# Designing a minibinder against a DUF7734 protein

The target is a DUF7734 domain-containing protein from an unclassified Synechococcus.

Target sequence: MVSELLDRLEEISRSRPDRVLRLTGDLPGDSGMEPFELLIFRGFSSSVSHPTGFDPDQPALPESARLEAAELLQGPLNPAAEQRLAGPMEPQLLLDPARWG

Starting minibinder, 81 residues: SESIFDRLKELFEEKAEEFAKNKEALLDFVRELKKAFDPNSPAARRGLYELKIMAETYGGNLPLELLKRLFDRMEAIYRAQ

Structure prediction before any mutation:
Amino acid sequence: MVSELLDRLEEISRSRPDRVLRLTGDLPGDSGMEPFELLIFRGFSSSVSHPTGFDPDQPALPESARLEAAELLQGPLNPAAEQRLAGPMEPQLLLDPARWG
Amino acid sequence: SESIFDRLKELFEEKAEEFAKNKEALLDFVRELKKAFDPNSPAARRGLYELKIMAETYGGNLPLELLKRLFDRMEAIYRAQ
Repeated sequence: MVSELLDRLEEISRSRPDRVLRLTGDLPGDSGMEPFELLIFRGFSSSVSHPTGFDPDQPALPESARLEAAELLQGPLNPAAEQRLAGPMEPQLLLDPARWG
Repeated sequence: SESIFDRLKELFEEKAEEFAKNKEALLDFVRELKKAFDPNSPAARRGLYELKIMAETYGGNLPLELLKRLFDRMEAIYRAQ
């Protein structure tokens, strides 16, 4: 389940405060599937691509989202000069904390 | 009389570019912004925490468009409380 995967990645992210996890893929939009970008930092998921809803109990991504790739980045991010430490890879692979370096 | 939020909105409009480039200035602003919200509002707590986390995620390199969207969300939460 998307929500369970996010919860587990957020838990690992809390233990690795120097890492930013970027998740990318597609989710349903007004005109069909559209790309999304989500960052997980210090256990918190923030959307870079879409406005987050006001309801704190709603997950950061719908279950209909299609997670395609994960990248692990050195924090803090500089969009002009990102430092990629791992990926792109299947998001499930980053459930192994050893892959976070 | 002008609300705390309305004063802070004016400050944000004046200094958004500075806040995008200066993590500590933005974090100071977030601490002041918190005063405009009900401390028991789950939406406000989440939105303020997201602002803080994004400031820390990007340091002094927060995209201005993203910062503006985050502030617009805080305004929507404020107007709804």

All structures and outcomes described here are computed predictions, and none has been verified by experiment.

Trial 1. The binder gets tryptophan in place of Ala43 and phenylalanine in place of Glu50, both on its third helix. Ala43 rests against target Phe54, while Glu50 touches target Phe44 and hydrogen-bonds to Ser46. The predicted complex is far looser than with the starting design, which remains the incumbent. No reliable binding position emerges. Crowding by the rings or loss of the hydrogen bond could be responsible.

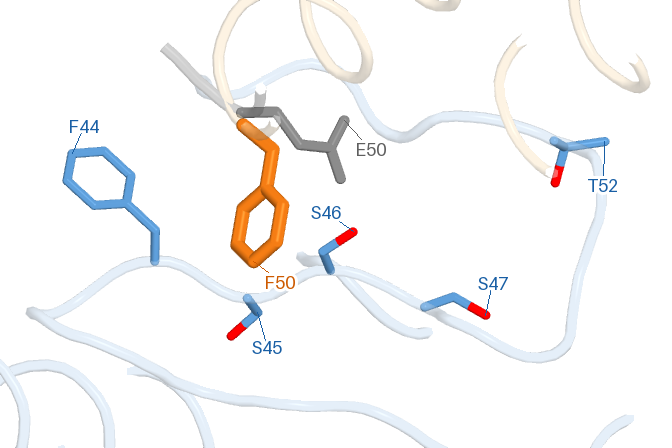
Phenylalanine in place of Glu50, with the old side chain gray, the new one orange, and target residues including Phe44, Ser46 and Thr52 blue. The close-ups each come from a single predicted structure, whose polar contacts are dashed; the text counts only contacts that most of the models share.

Trial 2. Threonine goes in place of binder Ile53, and histidine in place of Tyr58. The isoleucine lies against target Phe41 and Phe44, the tyrosine against target Leu39, Leu77 and Pro79. The change badly hurts predicted binding. The variant cannot be placed with confidence, plausibly because both swaps offer smaller, more polar side chains to a greasy surface.

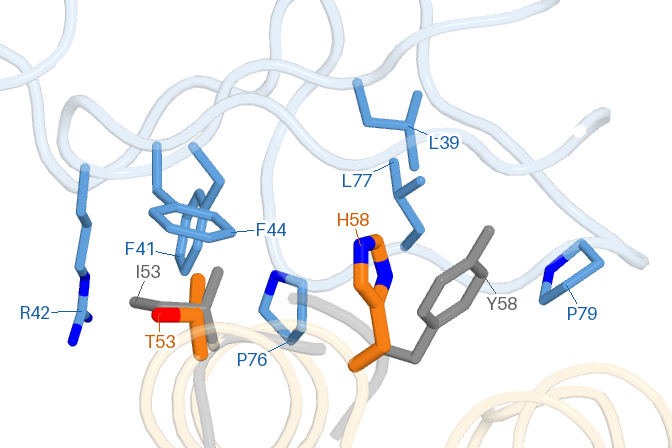
Threonine in place of Ile53 and histidine in place of Tyr58, overlaid on the earlier pose near target Leu39, Phe41, Phe44 and Leu77.

Trial 3. This trial puts asparagine in place of Arg73, on the binder's fourth helix. The arginine touches target Pro51, Thr52 and Phe54 and hydrogen-bonds to the Thr52 backbone. Verdict: a predicted gain, and a new incumbent. Asn73 only grazes target Thr52 and Phe54, but binder Glu50 now reaches that threonine, and binder Arg69 bonds to the backbone of target His50. The shorter side chain may let its neighbors settle more closely.

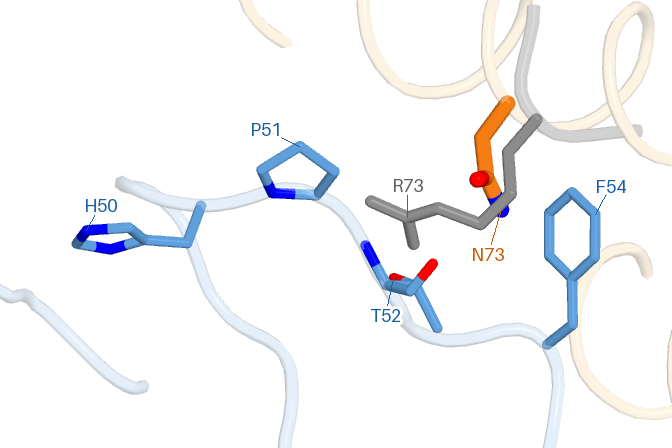
Asparagine in place of Arg73, beside target His50, Pro51, Thr52 and Phe54.

Trial 4. The binder takes proline in place of Ile53 and arginine in place of Thr57. Ile53 contacts target Phe41, Arg42 and Phe44. Thr57 sits among target Val20, Phe41 and Leu77, sharing a backbone hydrogen bond with the leucine. In the incumbent, this pair seems highly unfavorable to predicted binding. No convincing complex forms. Proline tends to disrupt helices, and arginine brings charge to a nonpolar patch, so either could be the cause.

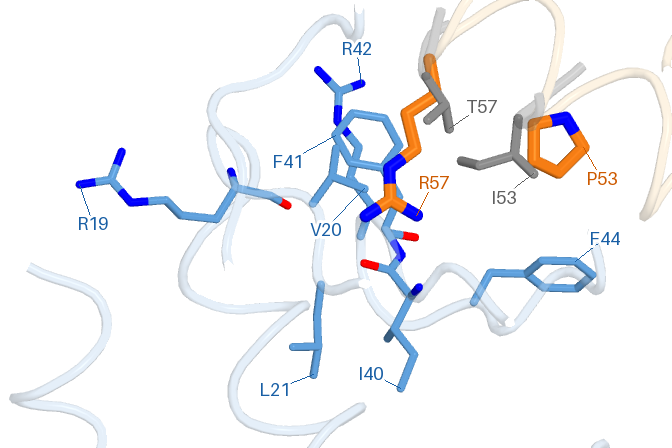
Proline in place of Ile53 and arginine in place of Thr57, overlaid on the earlier pose near target Val20, Phe41 and Phe44.

Trial 5. Here the swaps are lysine in place of binder Met54, which leans on target Ser46, and asparagine in place of Thr57, which meets target Val20, Phe41 and Leu77. Modelled binding is greatly diminished. Lys54 hydrogen-bonds to the serine, while Asn57 keeps the backbone bond to Leu77 but stops nestling against it. Binder Arg46 gains a bond to the backbone of target Gly53, and binder Arg69 loses its bond to His50. The new polar contacts probably fail to repay the lost packing.

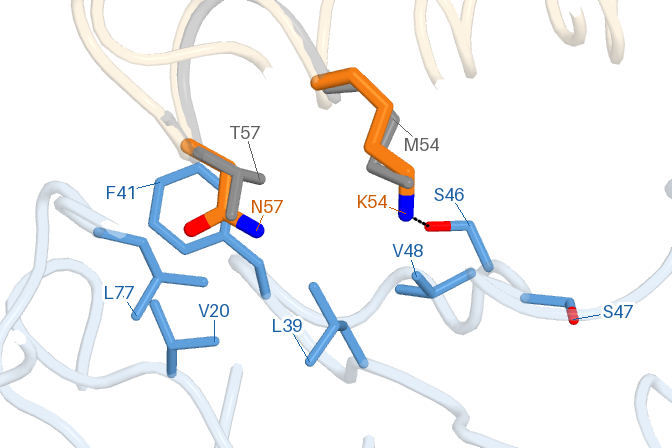
Lysine in place of Met54 and asparagine in place of Thr57, with target Val20, Phe41, Ser46 and Leu77.

Trial 6. Histidine goes in place of binder Met54, next to target Ser46, and isoleucine in place of Tyr58, which covers target Leu39, Leu77 and Pro79. The complex is expected to be much looser than with the incumbent. Its arrangement is too uncertain for contacts to explain why. Both trials replacing Tyr58 have fared poorly, hinting that its broad ring matters, though neither isolates it.

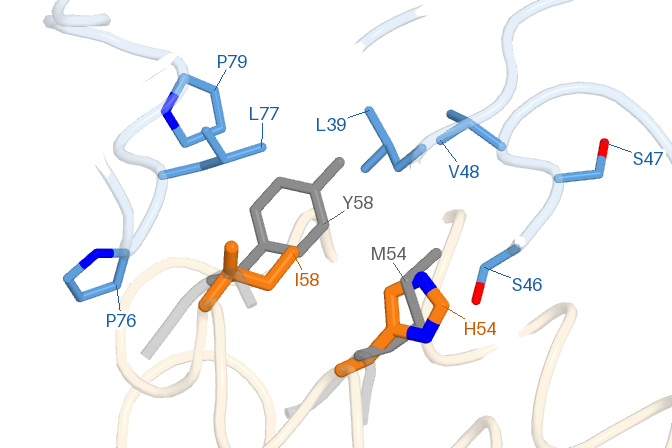
Histidine in place of Met54 and isoleucine in place of Tyr58, overlaid on the earlier pose near target Leu39, Ser46, Leu77 and Pro79.

Trial 7. The binder gets lysine in place of Ile53 and isoleucine in place of Glu56. Ile53 lies against target Phe41, Arg42 and Phe44, and Glu56 forms a salt bridge with that arginine. The change severely hurts computed binding, leaving no dependable placement. A charge pressed between two aromatic rings is a plausible cause, though this trial cannot separate it from the lost salt bridge.

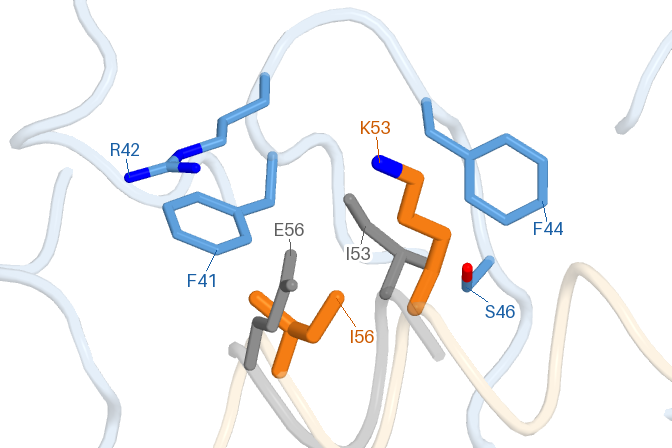
Lysine in place of Ile53 and isoleucine in place of Glu56, with target Phe41, Arg42 and Phe44.

Trial 8. This trial puts lysine in place of binder Pro42, which touches target Pro56, and isoleucine in place of Thr57, which touches target Val20, Phe41 and Leu77. Verdict: a predicted gain, and both swaps carry forward. Lys42 keeps the proline contact. Ile57 meets target Leu39, Phe41 and Leu77 with the backbone bond intact. Binder Glu50 regains its hydrogen bond to target Ser46, and binder Asn61 adds one to the Leu77 backbone. Isoleucine branches like threonine but has no hydroxyl, which may suit this oily patch, although the lysine could share the credit.

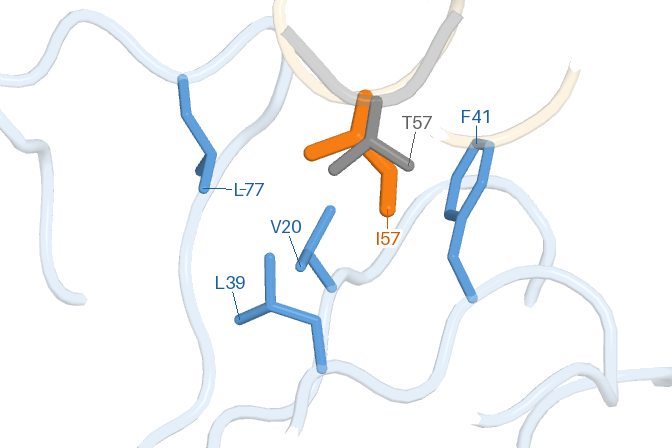
Isoleucine in place of Thr57, among target Val20, Leu39, Phe41 and Leu77.

Trial 9. The binder takes lysine in place of Tyr49, which rests on target Phe44, and isoleucine in place of Glu56, the salt-bridge partner of target Arg42. The pair seems favorable to predicted binding, and this variant becomes the incumbent. Lys49 still lies against Phe44, presumably through its hydrocarbon stem, and Ile56 trades the salt bridge for contact with target Phe41. The bridge thus looks dispensable, which points to lysine at binder position 53 as the likelier problem in trial 7.

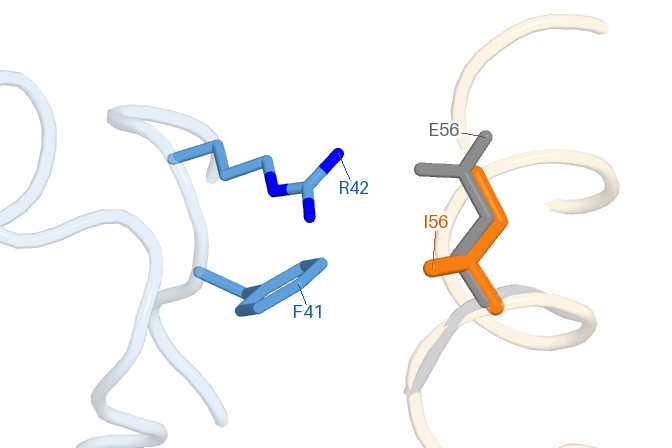
Isoleucine in place of Glu56, beside target Phe41 and Arg42.

Trial 10. Here the swap is alanine in place of binder Asn73, which only brushes target Thr52 and Phe54. Predicted binding is sharply diminished. Ala73 settles against Phe54, while binder Arg46 loses contact with target Phe44. These small shifts do not readily explain so large a drop, but the benefit of asparagine apparently involves more than being smaller than arginine.

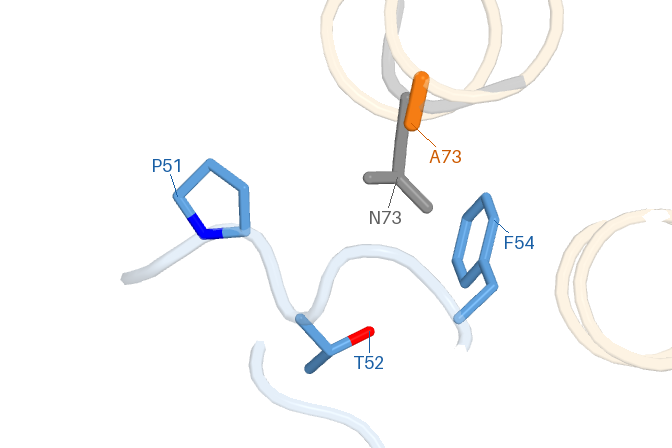
Alanine in place of Asn73, near target Pro51, Thr52 and Phe54.

Trial 11. Tyrosine goes in place of binder Ile57, and histidine in place of Arg69. The isoleucine contacts target Leu39, Phe41 and Leu77, and the arginine hydrogen-bonds to the backbone of target Val48. The modelled complex is far looser than with the incumbent. Tyr57 keeps the backbone bond but lies against target Val20 and Phe41, while His69 bonds to the backbone of target Ser47 and His50. Although polar links appear elsewhere, binder Met54, Ile56 and Tyr58 each lose a contact, suggesting that the bulky ring displaces their helix.

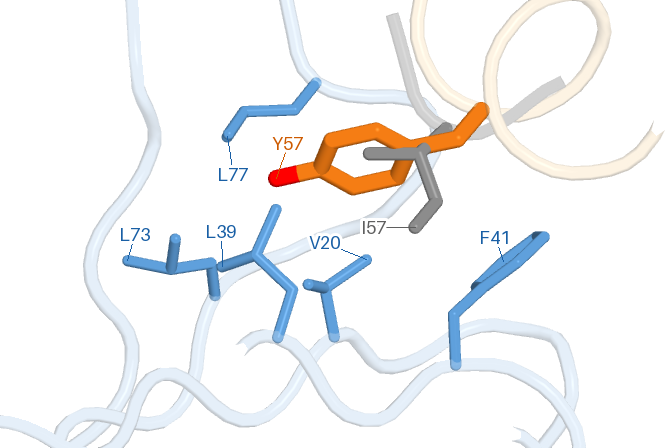
Tyrosine in place of Ile57, among target Val20, Leu39, Phe41 and Leu77.

Trial 12. The binder gets alanine in place of Glu50 and valine in place of Ile57. Glu50 touches target Phe44 and hydrogen-bonds to Ser46 and Thr52, while Ile57 spans target Leu39, Phe41 and Leu77. The change greatly hurts predicted binding. Ala50 retains only the Phe44 contact, and Val57 falls short of Leu39. Either truncation could be costly, and new contacts from binder Arg46 and Met54 apparently do not compensate.

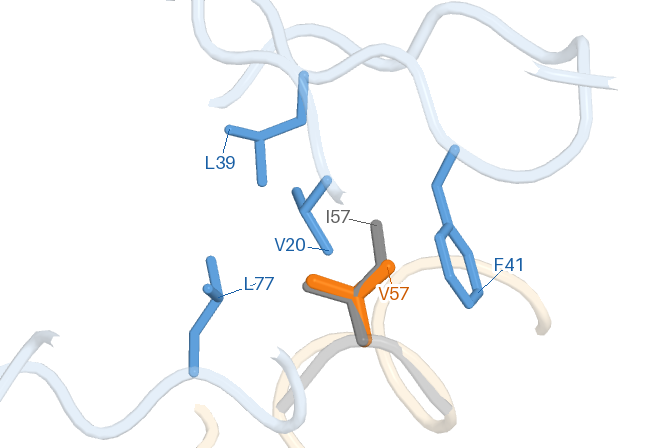
Valine in place of Ile57, with target Val20, Leu39, Phe41 and Leu77.

Trial 13. This trial puts isoleucine in place of binder Met54, which touches target Leu39 and Ser46, and glutamine in place of Arg69, which bonds to the backbone of target Val48. Verdict: about neutral for predicted binding, so the incumbent stays. Ile54 keeps the serine contact, and Gln69 makes the same backbone bond. Donating that hydrogen bond may matter more than carrying a positive charge.

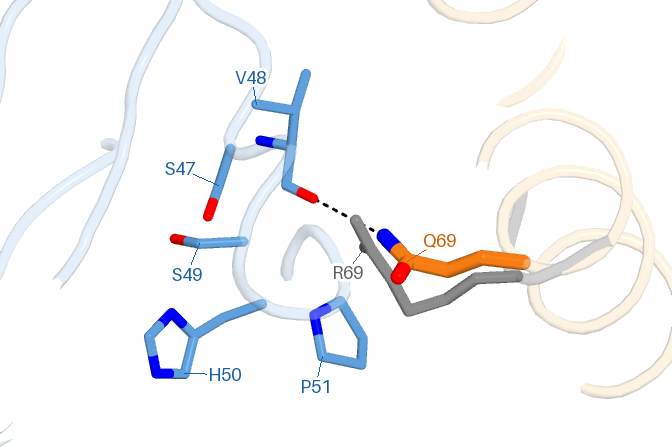
Glutamine in place of Arg69, alongside target Ser47 through Pro51.

Trial 14. The binder takes glutamine in place of Ile57, the residue set against target Leu39, Phe41 and Leu77. In the incumbent, this swap seems strongly unfavorable to computed binding. Yet Gln57 keeps those partners and the backbone bond, and even reaches target Val20. With no second swap involved, the likely explanation is chemical: burying an amide among nonpolar groups costs it its hydrogen bonds to water.

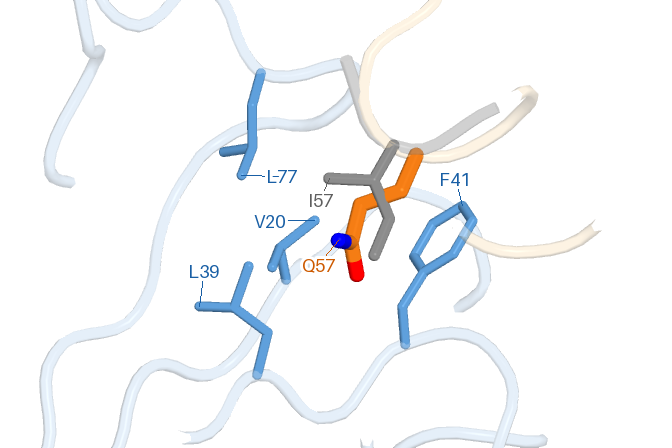
Glutamine in place of Ile57, among target Val20, Leu39, Phe41 and Leu77.

Trial 15. Here the swaps are phenylalanine in place of binder Ile57, which meets target Leu39, Phe41 and Leu77, and valine in place of Ala80, which meets target Phe54. Expected binding is much diminished, and the binder finds no well-defined position. Both replacements are nonpolar but larger, so a poor fit at either site is a reasonable guess.

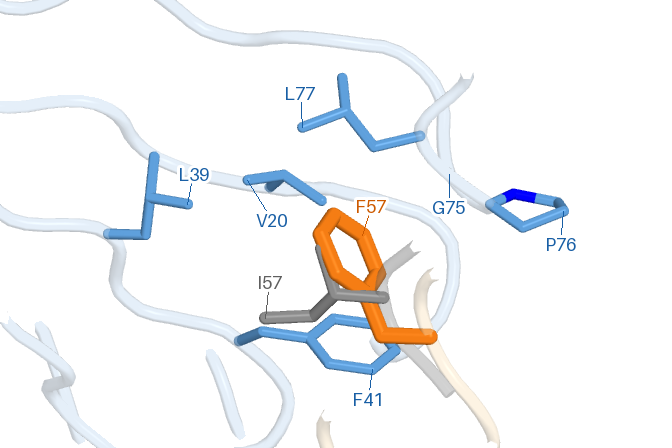
Phenylalanine in place of Ile57, near target Val20, Leu39, Phe41 and Leu77.

Trial 16. Alanine goes in place of Asn61, a binder loop residue touching target Asn78, and threonine in place of Arg69, which bonds to the backbone of target Val48. The predicted complex is much looser than with the incumbent. Ala61 still touches Asn78, but Thr69 rests on target Pro51 without making the Val48 bond. Binder Asn73 gains a bond to the Pro51 backbone. Threonine may be too short for the arginine's job, though the loop swap could also contribute.

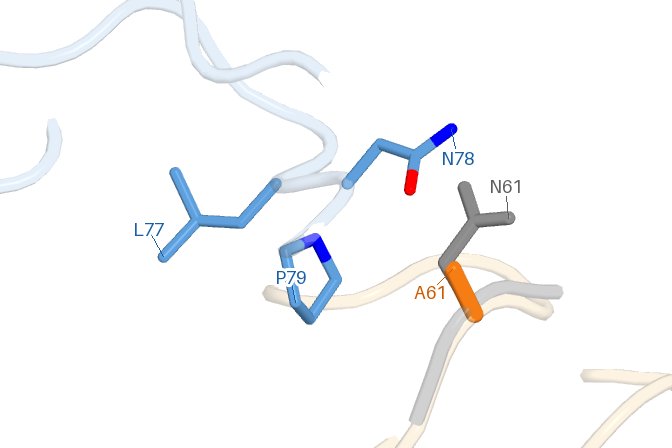
Alanine in place of Asn61, beside target Leu77, Asn78 and Pro79.

Trial 17. The binder gets proline in place of Ala43, next to target Phe54, and glutamate in place of Arg69, the partner of the target's Val48 backbone. The change badly hurts modelled binding. Pro43 still touches Phe54, but Glu69 finds no lasting partner. Despite new salt bridges to target Asp55 and Asp57, binder Arg46 and Glu50 slip off target Phe44, and binder Ile53 leaves target Phe41. Glutamate's inability to donate a hydrogen bond may be responsible, as may distortion of the helix by proline.

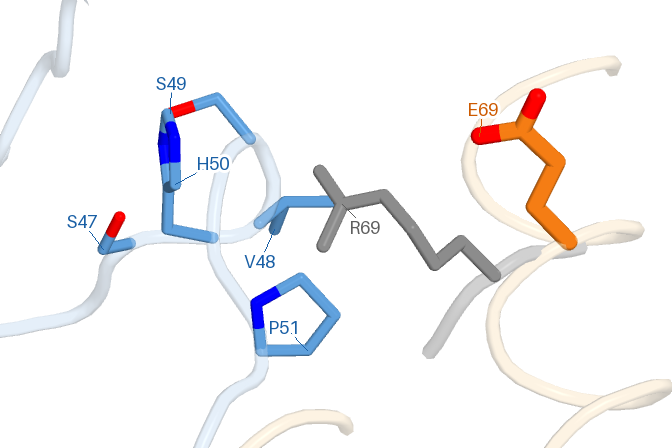
Glutamate in place of Arg69, alongside target Ser47 through Pro51.

The best design overall is the incumbent from trial 9. It carries asparagine in place of Arg73, lysine in place of Pro42 and Tyr49, and isoleucine in place of Glu56 and Thr57. It is predicted to bind far better than the start, with a confidently modelled interface.

Final sequence: SESIFDRLKELFEEKAEEFAKNKEALLDFVRELKKAFDPNSKAARRGLKELKIMAIIYGGNLPLELLKRLFDNMEAIYRAQ

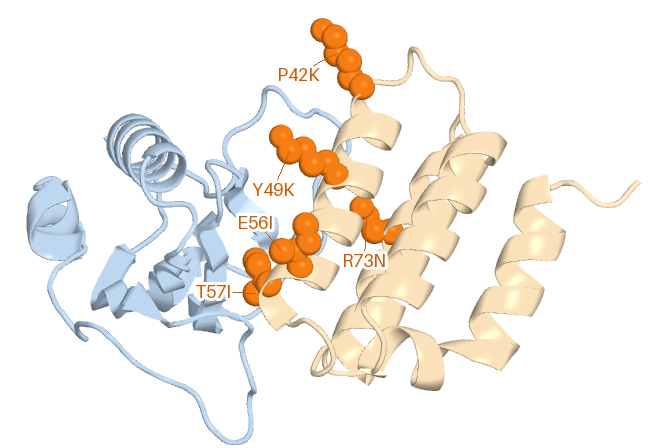
The whole final complex, with the target pale blue, the binder pale orange, and side chains that differ from the start as orange spheres.

The predictions favor a binder whose third helix lays nonpolar side chains across target Leu39, Phe41, Phe44 and Leu77. Binder Ile53, Ile56, Ile57 and Tyr58 do much of this work. Position 57 does best with isoleucine among the residues tried. Glutamine there is harmful on its own, while the evidence against valine, asparagine, arginine and aromatic rings comes from paired swaps. Position 54 appears to accept methionine or isoleucine, and positions 42 and 49 accommodate lysine.

Beside that patch, the favored designs make specific hydrogen bonds: glutamate at binder position 50 to target Ser46 and Thr52, and a long donor, arginine or glutamine, at 69 to the target's Val48 backbone. Binder Arg46 lies across target Phe44, Thr52 and Pro56, while binder Ala43, Ala76, Ile77 and Ala80 surround target Phe54. At binder position 73, asparagine is preferred to both arginine and alanine.

The predictions argue against polar or charged residues at binder positions 53 and 57. More tentatively, they discourage replacing Glu50 or Tyr58, introducing proline into the third helix, enlarging the alanines around target Phe54, or putting a short or acidic residue at binder position 69.